The binder, a nanobody, covers a compact patch of its target where helices, strand segments and loops meet. The patch offers three kinds of surface: a greasy centre, an acidic edge, and a polar flank with a histidine. The target is a transcriptional regulator of the Cro/CI family from Bacillota, and the chain shown may be only one domain of it. No measured affinities support anything said here about binding: structures and outcomes alike are computed predictions.

Target sequence: MRKKKKSSFESSIHVYRAMARMTQQDLANRVGVSRQTIIQLERNKYNPSLLLAHDIANVFGVTIDDVFTFKETLNDDVEQEA

Starting nanobody: QVQLQESGGGLVQAGGSLRLSCAASGSGFSLYAIGWYRQAPGKQREFVAISFRRTTRYAGSVKGRFTISRDNAKNTVYLQMNSLEPEDTAVYYCNVDYFHREYWGQGTQVTVSA

Co-folded model of the target and the binder:
């Protein structure tokens, strides 16, 4: 295992939603979650399941890495959401 | 901090073409959602086109005539404007969204004469 790394991400869901002219509720309906879940994802406050991340990327016709930009920290174990 | 410099505006006759450029400073250019907006005198600023990663979108009024493209090596986004009409006359602004932070350029004038 590598040194003490913690992965995190920033979402670009709001960009892709705007490009598709889609509301938060529209996206939520398409991927089977609440509007609040989409809001929390856009605020980087919710760690989606792999399948949810895949379904979101599929709505926009792109990849998970297009929607979520991952980064690592090498400092202390700062608590992430969930 | 992101700084934007538009160029390529000018006067052109109807049916002509122009290519606008938007040079962006700062790191993380590949993560910028970069687009173009325009504002004619006395009108609200309106969306023209946007590029983010491999995805693009156009306003209906320019679709098929305008093409947005991106050169990550040069930190530059282009707007190729073909078949220009007098109604395309406006100040064109480059816009960046970078993780919910928004940046605007100063604008470049495009004037299309009949």
């Amino acid at each position: 295992m590598r040194k003490k790394k913690k992965s995190s991400f920033e979402s670009s869901i709001h960009v892709y939603r705007a490009m598709a002219r889609m509301t938060q509720q529209d996206l939520a309906n398409r991927v089977g979650v609440s509007r609040q879940t989409i809001i929390q994802l856009e605020r980087n406050k919710y760690n989606p399941s792999l399948l949810l991340a895949h379904d979101i990327a599929n709505v926009f016709g792109v990849t998970i890495d297009d929607v979520f930009t991952f980064k690592e920290t090498l400092n202390d174990d700062v608590e992430q959401e969930a | 901090q992101v700084q934007l410099q538009e160029s390529g505006g000018g006067l052109v006759q109807a049916g002509g073409s122009l290519r606008l450029s938007c040079a962006a400073s700062g790191s993380g250019f590949s993560l910028y959602a970069i687009g173009w907006y325009r504002q004619a005198p006395g009108k609200q600023r309106e969306f023209v086109a946007i590029s983010f990663r491999r995805t693009t979108r156009y306003a209906g009024s320019v679709k098929g005539r305008f093409t947005i493209s991106r050169d990550n090596a040069k930190n530059t986004v282009y707007l190729q404007m073909n078949s220009l009409e007098p109604e395309d006359t406006a100040v064109y602004y480059c816009n960046v969204d970078y993780f919910h932070r928004e940046y605007w350029g100063q604008g470049t004038q495009v004037t299309v004469s009949a």

Numbering simply runs along each chain as shown, so it is not a standard antibody scheme. On the target, Val15, Tyr16 and Met19 form the greasy centre, Asp65 and Asp66 the acidic edge, and His14 and Glu42 the polar flank, with Glu10 and Thr69 on strands nearby. In the starting model, the binder's CDR2 does most of the work. Its Phe52 and Ile50 cover the centre, Arg53 and Arg54 face the acidic edge, and Thr55 and Arg57 reach Met19. From CDR3, Phe99 rests against Glu10 and Thr69, while Asp97 and His100 meet His14.

## Variant 1: H100K

The change is H100K, in CDR3, and its predicted consequence for complex formation is a gain. The binder's His100 touches the target's His14, hydrogen-bonds to it, and also hydrogen-bonds to the backbone of Glu42. Lys100 gives up the hydrogen bond to His14 but keeps the other two contacts. Its positive charge may suit the neighbourhood of acidic Glu42. H100K becomes the incumbent.

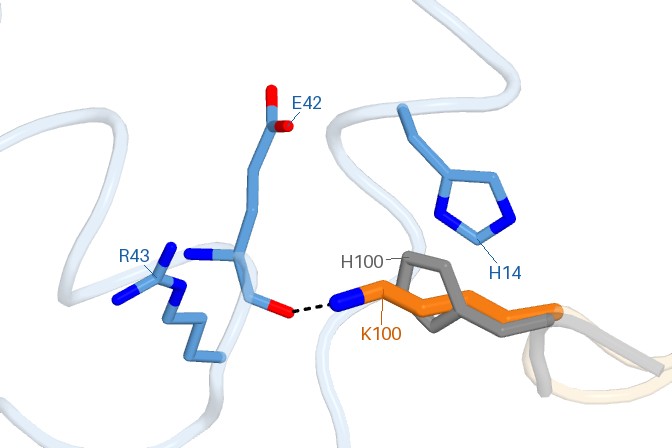
Close-up of H100K, with the old side chain in gray, the new one in orange and the target's His14, Glu42 and Arg43 in blue. The close-ups each come from a single predicted structure, whose polar contacts are dashed; the description keeps to bonds found in a majority of the models.

## Variant 2: R53K

With R53K, in CDR2, predicted affinity stands level with that of the incumbent. Arg53 contacts Asp66, hydrogen-bonds to its backbone, and hydrogen-bonds to Thr69. Lys53 loses Thr69 but bonds to the backbones of both Asp65 and Asp66. Either residue brings a positive charge to an acidic edge, which probably explains the tie. The incumbent stays as it was.

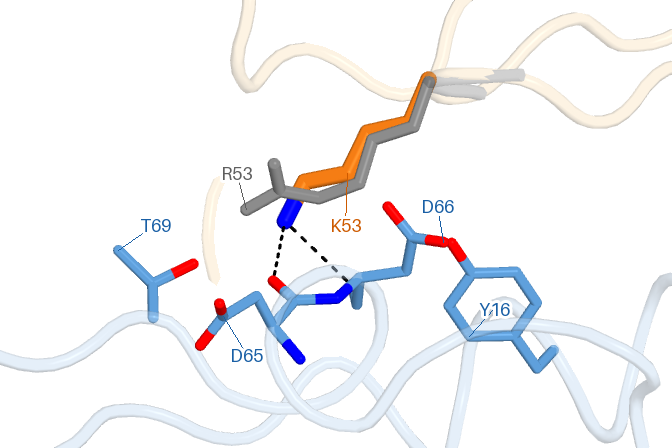
Close-up of R53K beside the target's Tyr16, Asp65, Asp66 and Thr69.

## Variant 3: R53K + R57V

Where R53K and R57V are made together, both in CDR2, the binder's predicted affinity is preserved. Lys53 sits as it does alone. Arg57 hydrogen-bonds to the backbone of Met19 and lies against that residue, but it is also close to the target's Arg21, a like charge. Val57 keeps only the Met19 contact. Losing the bond may be offset by removing the repulsion. The change is not carried forward.

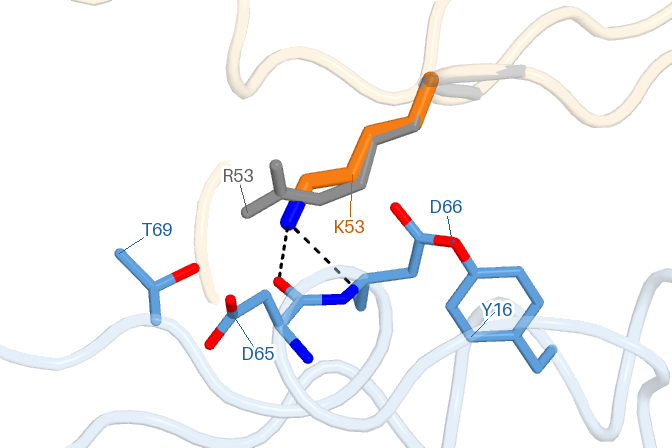
Close-up of R53K, from the variant that also carries R57V, with the target's Tyr16, Asp65, Asp66 and Thr69.

## Variant 4: L31F + I50G + F52I + F99Q

The likely effect of L31F, I50G, F52I and F99Q together is that binding gets much weaker. In the incumbent, Leu31 touches Thr69, Ile50 touches Met19, Phe52 spans Ser12, Val15, Tyr16 and Met19, and Phe99 covers Glu10 and Thr69. The model finds no reliable placement for the replacements. Three of the four changes shrink a hydrophobic side chain or make it polar, a plausible reason for the loss, though the variant cannot say which matters most. The incumbent holds.

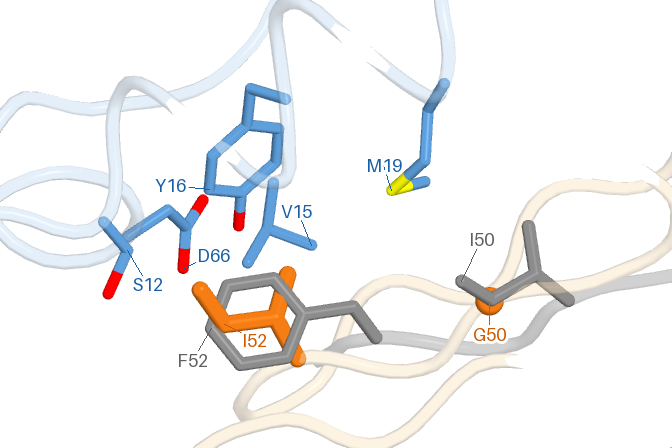
Close-up of F52I and I50G near the target's Ser12, Val15, Tyr16, Met19 and Asp66.

## Variant 5: S30E + R53K + T55R + K100G

S30E, R53K, T55R and K100G together are predicted to be affinity-reducing. Position 30, in CDR1, has no steady contact before or after. Lys53 still bonds to the backbones of Asp65 and Asp66, and Arg55 adds contacts with Tyr16 and the backbone of Phe60. Gly100, however, has no side chain with which to hold Glu42, and hardly meets His14. That loss may outweigh what Arg55 gains, but the changes are not separated. The incumbent is kept.

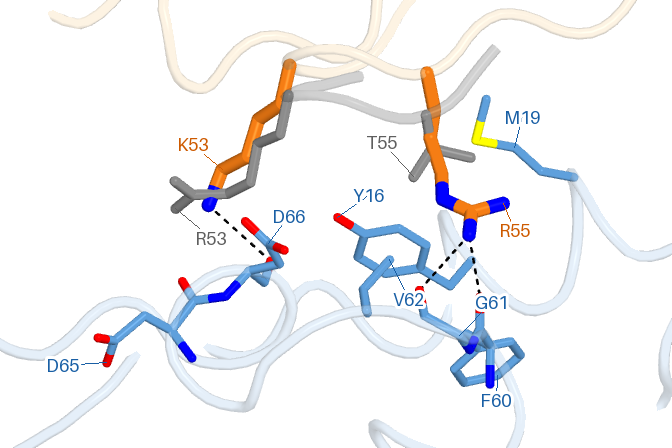
Close-up of T55R and R53K with the target's Tyr16, Met19, Phe60, Gly61, Val62, Asp65 and Asp66.

## Variant 6: R53K + T55S + Y98D + E102Q

For R53K, T55S, Y98D and E102Q, the computed consequence for complex formation is a large loss. Arg53 and Thr55 touch the target in the incumbent, whereas Tyr98 and Glu102, both in CDR3, do not. The variant's own contacts cannot be read with any confidence. R53K is neutral by itself, so suspicion falls on the other three, perhaps on Y98D, which trades a large aromatic ring for a charge. The incumbent does not move.

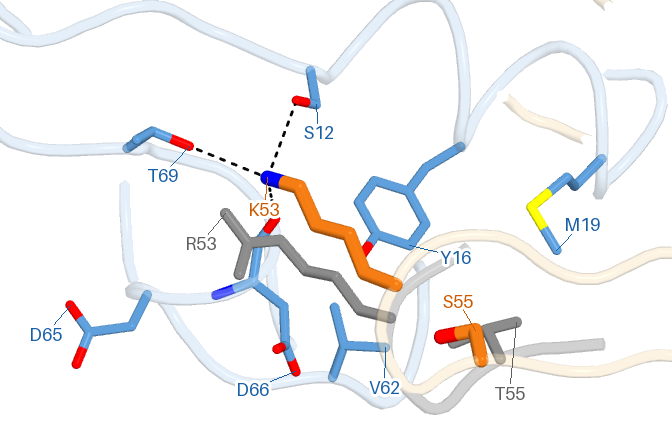
Close-up of R53K and T55S beside the target's Ser12, Tyr16, Met19, Val62, Asp65, Asp66 and Thr69.

## Variant 7: R53K + R54K + T55S + E102N

After R53K, R54K, T55S and E102N, predicted affinity stands above that of the incumbent. Lys53 again bonds to the backbones of Asp65 and Asp66, and Ser55 keeps the Met19 contact of Thr55. Arg54 gives up a salt bridge with Asp66, since Lys54 makes no steady contact, and position 102 touches nothing either way. The contacts therefore do not explain the gain, and no single change can claim it. All four are carried forward, joining Lys100.

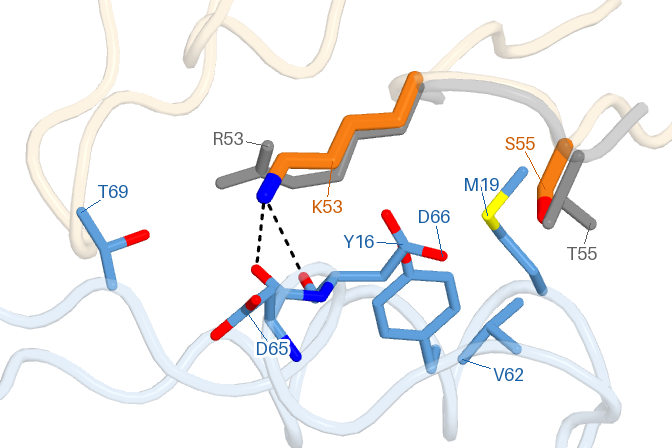
Close-up of R53K and T55S with the target's Tyr16, Met19, Val62, Asp65, Asp66 and Thr69.

## Variant 8: F52H

Where F52H is made, the binder's predicted affinity slips a long way. In the new incumbent, Phe52 lies against Ser12, Val15 and Tyr16. His52 keeps Val15 and Tyr16 and even hydrogen-bonds to Tyr16, while Lys53 gains a bond to Thr69. These additions do not compensate. A smaller, more polar ring probably suits this greasy centre less well. Phe52 stays.

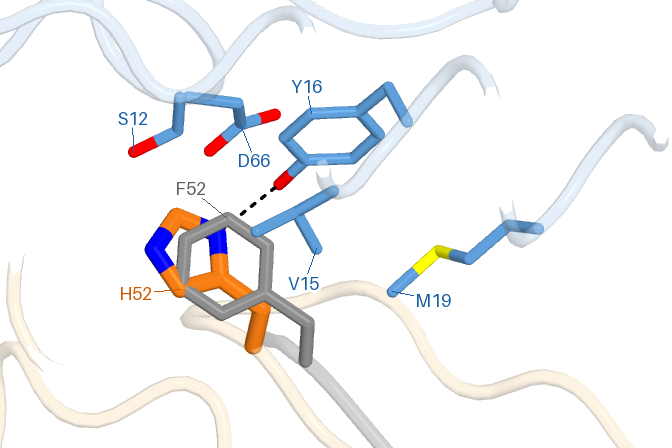
Close-up of F52H among the target's Ser12, Val15, Tyr16, Met19 and Asp66.

## Variant 9: K54R + Y58E + K100G + N102L

The likely effect of K54R, Y58E, K100G and N102L together is that binding gets neither stronger nor weaker. Arg54 restores the salt bridge with Asp66. Gly100 loses the Glu42 contacts of Lys100 and most of its hold on His14. Positions 58 and 102 have no steady contact in either design. A charge pair gained at one edge may balance contacts lost at the other. The incumbent remains.

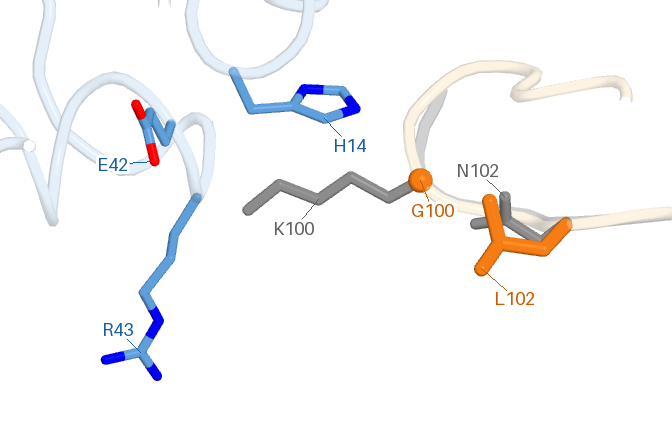
Close-up of K100G and N102L near the target's His14, Glu42 and Arg43.

## Variant 10: I50E + F52W + K100V + Y103S

I50E, F52W, K100V and Y103S together are predicted to be strongly affinity-reducing. Ile50 touches Met19, Phe52 covers the greasy centre, and Lys100 holds His14 and Glu42; Tyr103 has no steady contact. The variant's binding pose is not modelled reliably. I50E places a charge where a hydrophobic side chain met Met19, a likely contributor, though all four changes arrive together. None is kept.

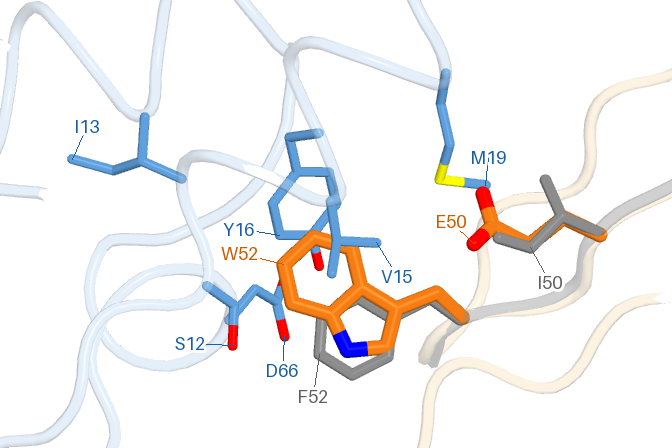
Close-up of F52W and I50E, the variant laid onto the earlier design's pose, with the target's Ser12, Ile13, Val15, Tyr16, Met19 and Asp66.

## Variant 11: K54F + T56N

For K54F and T56N, both in CDR2, the predicted consequence for complex formation is a large loss. Phe54 only grazes Asp66, and Asn56 makes the same marginal contact with Met19 as Thr56 did. Replacing a positive charge with a greasy ring beside an acidic edge may be the problem, but T56N is not excluded. The incumbent is unchanged.

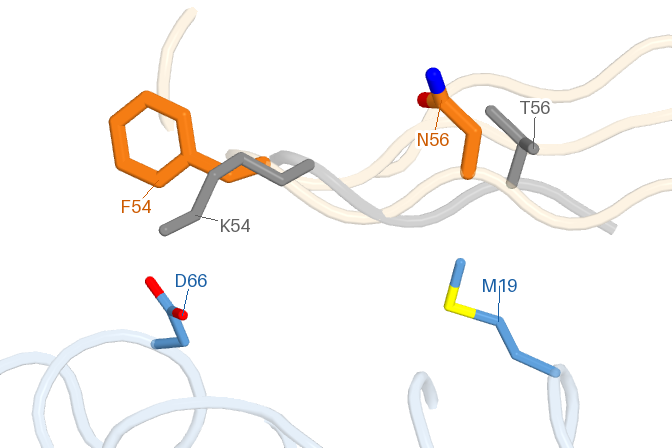
Close-up of T56N and K54F beside the target's Met19 and Asp66.

## Variant 12: S55I

After S55I, predicted affinity stands far below that of the incumbent. Ile55 keeps the Met19 contact and adds one with Val62, yet the binder's Arg57 no longer touches Arg21. More hydrophobic contact has not helped. Ile is bulkier than Ser or Thr, so crowding is a reasonable suspicion, although the contacts do not prove it. Ser55 stays.

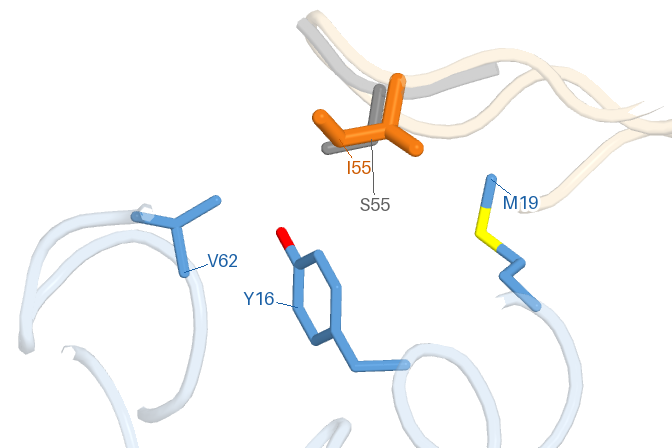
Close-up of S55I with the target's Tyr16, Met19 and Val62.

## Variant 13: D97E + Y103D

Where D97E and Y103D are made, both in CDR3, the binder's predicted affinity slips severely. Asp97 hydrogen-bonds to His14 and lies against it, whereas Tyr103 has no steady contact. The pose of the variant is too uncertain to interpret. Glu keeps the charge of Asp but is longer, which may disturb the fit to His14; Y103D could equally be responsible. The incumbent holds.

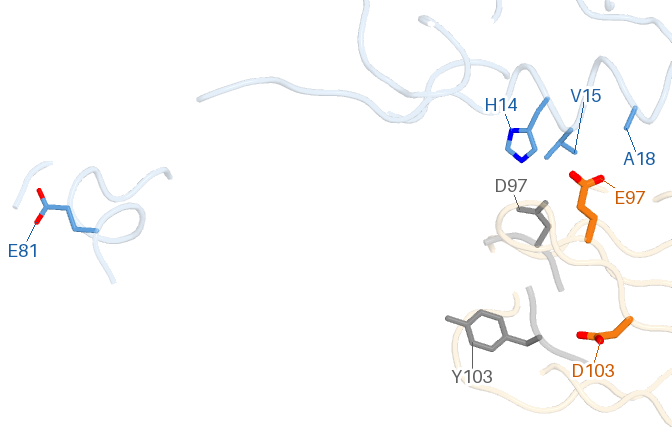
Close-up of D97E and Y103D near the target's His14, Val15, Ala18 and Glu81.

## Variant 14: R57L + F99I

The likely effect of R57L and F99I together is that binding gets much weaker. Leu57 keeps Met19 but loses the backbone bond and the contact with Arg21. Ile99 keeps Glu10 and loses Thr69, even as Leu31 gains Glu10 and Lys53 gains a bond to Thr69. Since R57V was tolerated earlier, losing the aromatic ring at 99 is the likelier cause. Neither change is carried forward.

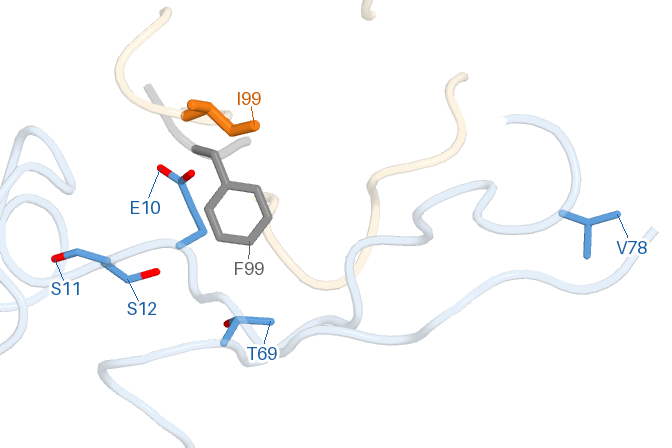
Close-up of F99I beside the target's Glu10, Ser11, Ser12, Thr69 and Val78.

## Variant 15: G28E + Y58E

G28E, in CDR1, and Y58E, in CDR2, are together predicted to be affinity-enhancing. Neither position has a steady target contact before or after, so the contacts offer no explanation. Y58E was already part of a variant that came out level, but its share of this gain cannot be separated from that of G28E. Both glutamates enter the incumbent.

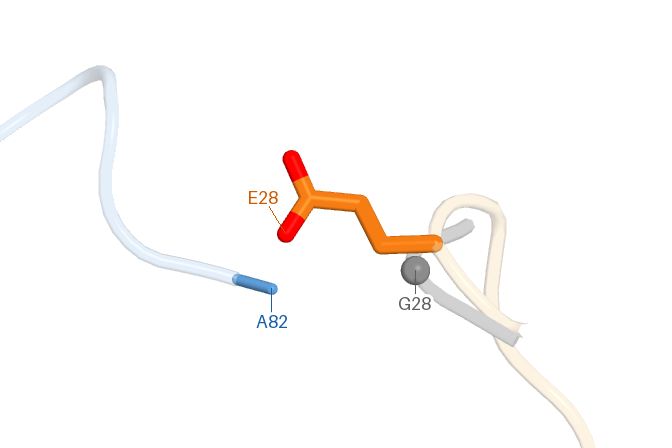
Close-up of G28E near the target's Ala82.

## Variant 16: R57Q + F99W

For R57Q and F99W, the modelled consequence for complex formation is a large loss. Gln57 keeps only Met19. Trp99 still touches Glu10 and Thr69, and Lys54 gains a salt bridge with Asp66, but Asp97 no longer rests against His14. The larger ring of Trp may push CDR3 out of place, though the paired change leaves this open. The incumbent stays.

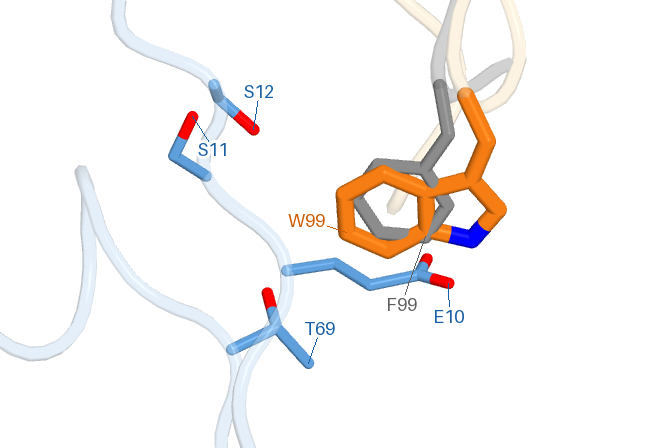
Close-up of F99W with the target's Glu10, Ser11, Ser12 and Thr69.

## Variant 17: Y98R

After Y98R, in CDR3, predicted affinity stands below that of the incumbent. Neither Tyr98 nor Arg98 has a steady contact with the target, so the listed contacts do not account for the drop. As a lone change, it does show that the position matters to the prediction. Perhaps the aromatic ring helps to support the loop. Tyr98 is retained.

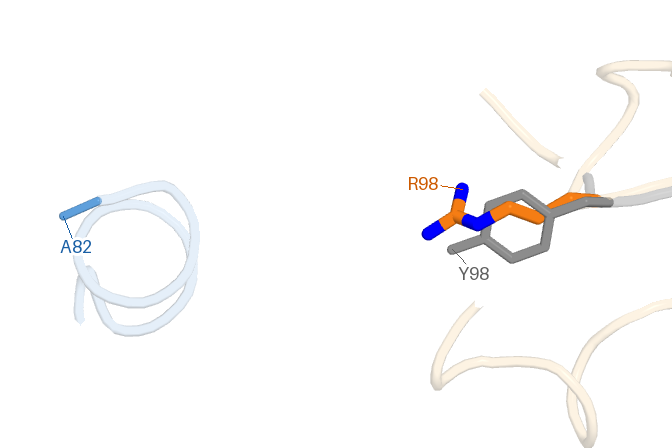
Close-up of Y98R near the target's Ala82.

## Variant 18: R57S

Where R57S is made, the binder's predicted affinity is preserved. Ser57 keeps both the contact with Met19 and the hydrogen bond to its backbone, and gives up the contact with Arg21. Leaving a like charge behind probably costs little. The tie brings no replacement, so Arg57 remains in the incumbent.

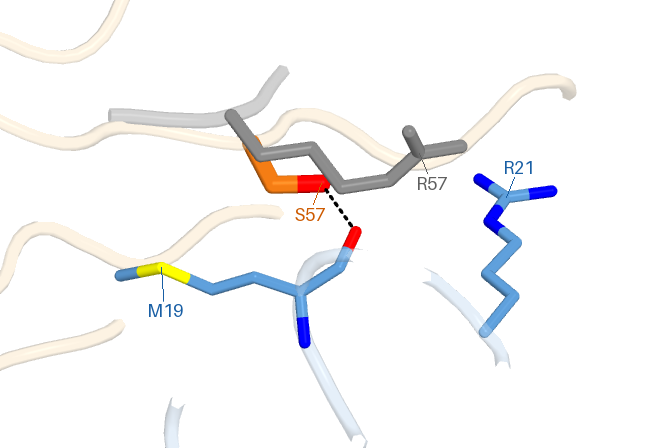
Close-up of R57S beside the target's Met19 and Arg21.

## Variant 19: A33G + S55Y + Y98H + F99W

The likely effect of A33G, S55Y, Y98H and F99W together is that binding gets much weaker. Ala33 touches Val15, Ser55 touches Met19, and Phe99 covers Glu10 and Thr69, while Tyr98 has no steady contact. The model gives no dependable pose for the variant. Tyr at 55 and Trp at 99 both add bulk, a possible source of strain, but the four changes cannot be told apart. None is adopted.

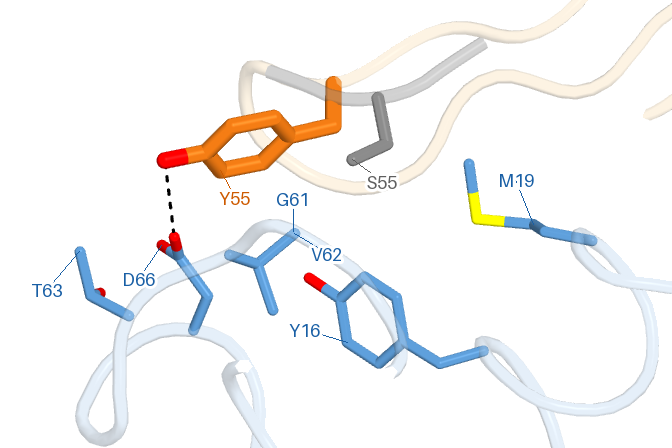
Close-up of S55Y with the target's Tyr16, Met19, Gly61, Val62, Thr63 and Asp66.

## The final design

The best design is therefore the incumbent set by G28E + Y58E. It also carries H100K, R53K, R54K, T55S and E102N, and is predicted to bind far better than the starting nanobody. Confidence in its modelled interface is moderate.

Final nanobody: QVQLQESGGGLVQAGGSLRLSCAASGSEFSLYAIGWYRQAPGKQREFVAISFKKSTREAGSVKGRFTISRDNAKNTVYLQMNSLEPEDTAVYYCNVDYFKRNYWGQGTQVTVSA

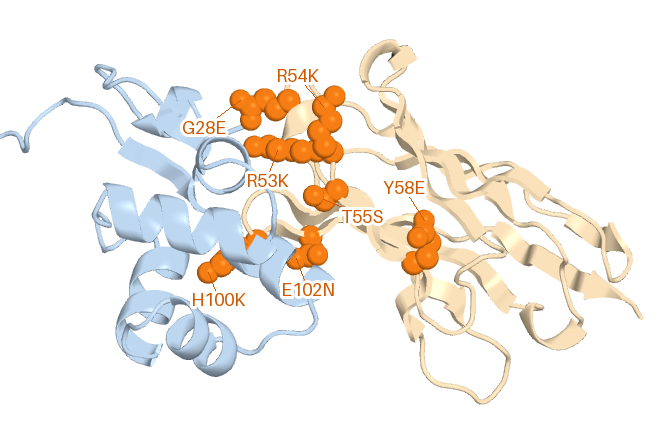
The whole final complex, with the target in pale blue, the binder in pale orange and the side chains that differ from the start as orange spheres.

## What this target wants from a binder

For the greasy centre around Val15, Tyr16 and Met19, the predictions favor Phe at 52. His fails there on its own, and Ile and Trp appear only in variants that lose heavily. Ile50 and Ala33 also serve this area, but their replacements were tried only in company, so the case for them is weaker.

Position 55, against Met19, favors something small. Thr and Ser both serve, Ile alone is costly, and Arg and Tyr occur only in losing combinations.

Facing Asp65 and Asp66, positive side chains are favored at 53 and 54. Lys and Arg look interchangeable at 53, and each appears at 54 in strong designs. Phe at 54 is best avoided, with the caution that it was tested alongside T56N.

In CDR3, Phe99 is worth keeping beside Glu10 and Thr69: Gln, Ile and Trp all sit in heavily losing variants, though never alone. Asp97 looks suited to His14, on the evidence of one paired test. Lys is preferred to His at 100, yet Gly there was tolerated in one combination. Tyr98 deserves protection even without a steady contact.

Position 57 is forgiving. Ser matches Arg, and Val does so alongside R53K, so a positive charge near Arg21 is not needed. Finally, Glu at 28 and 58 helps as a pair for reasons the contacts do not reveal, a reminder to test positions beyond the visible interface.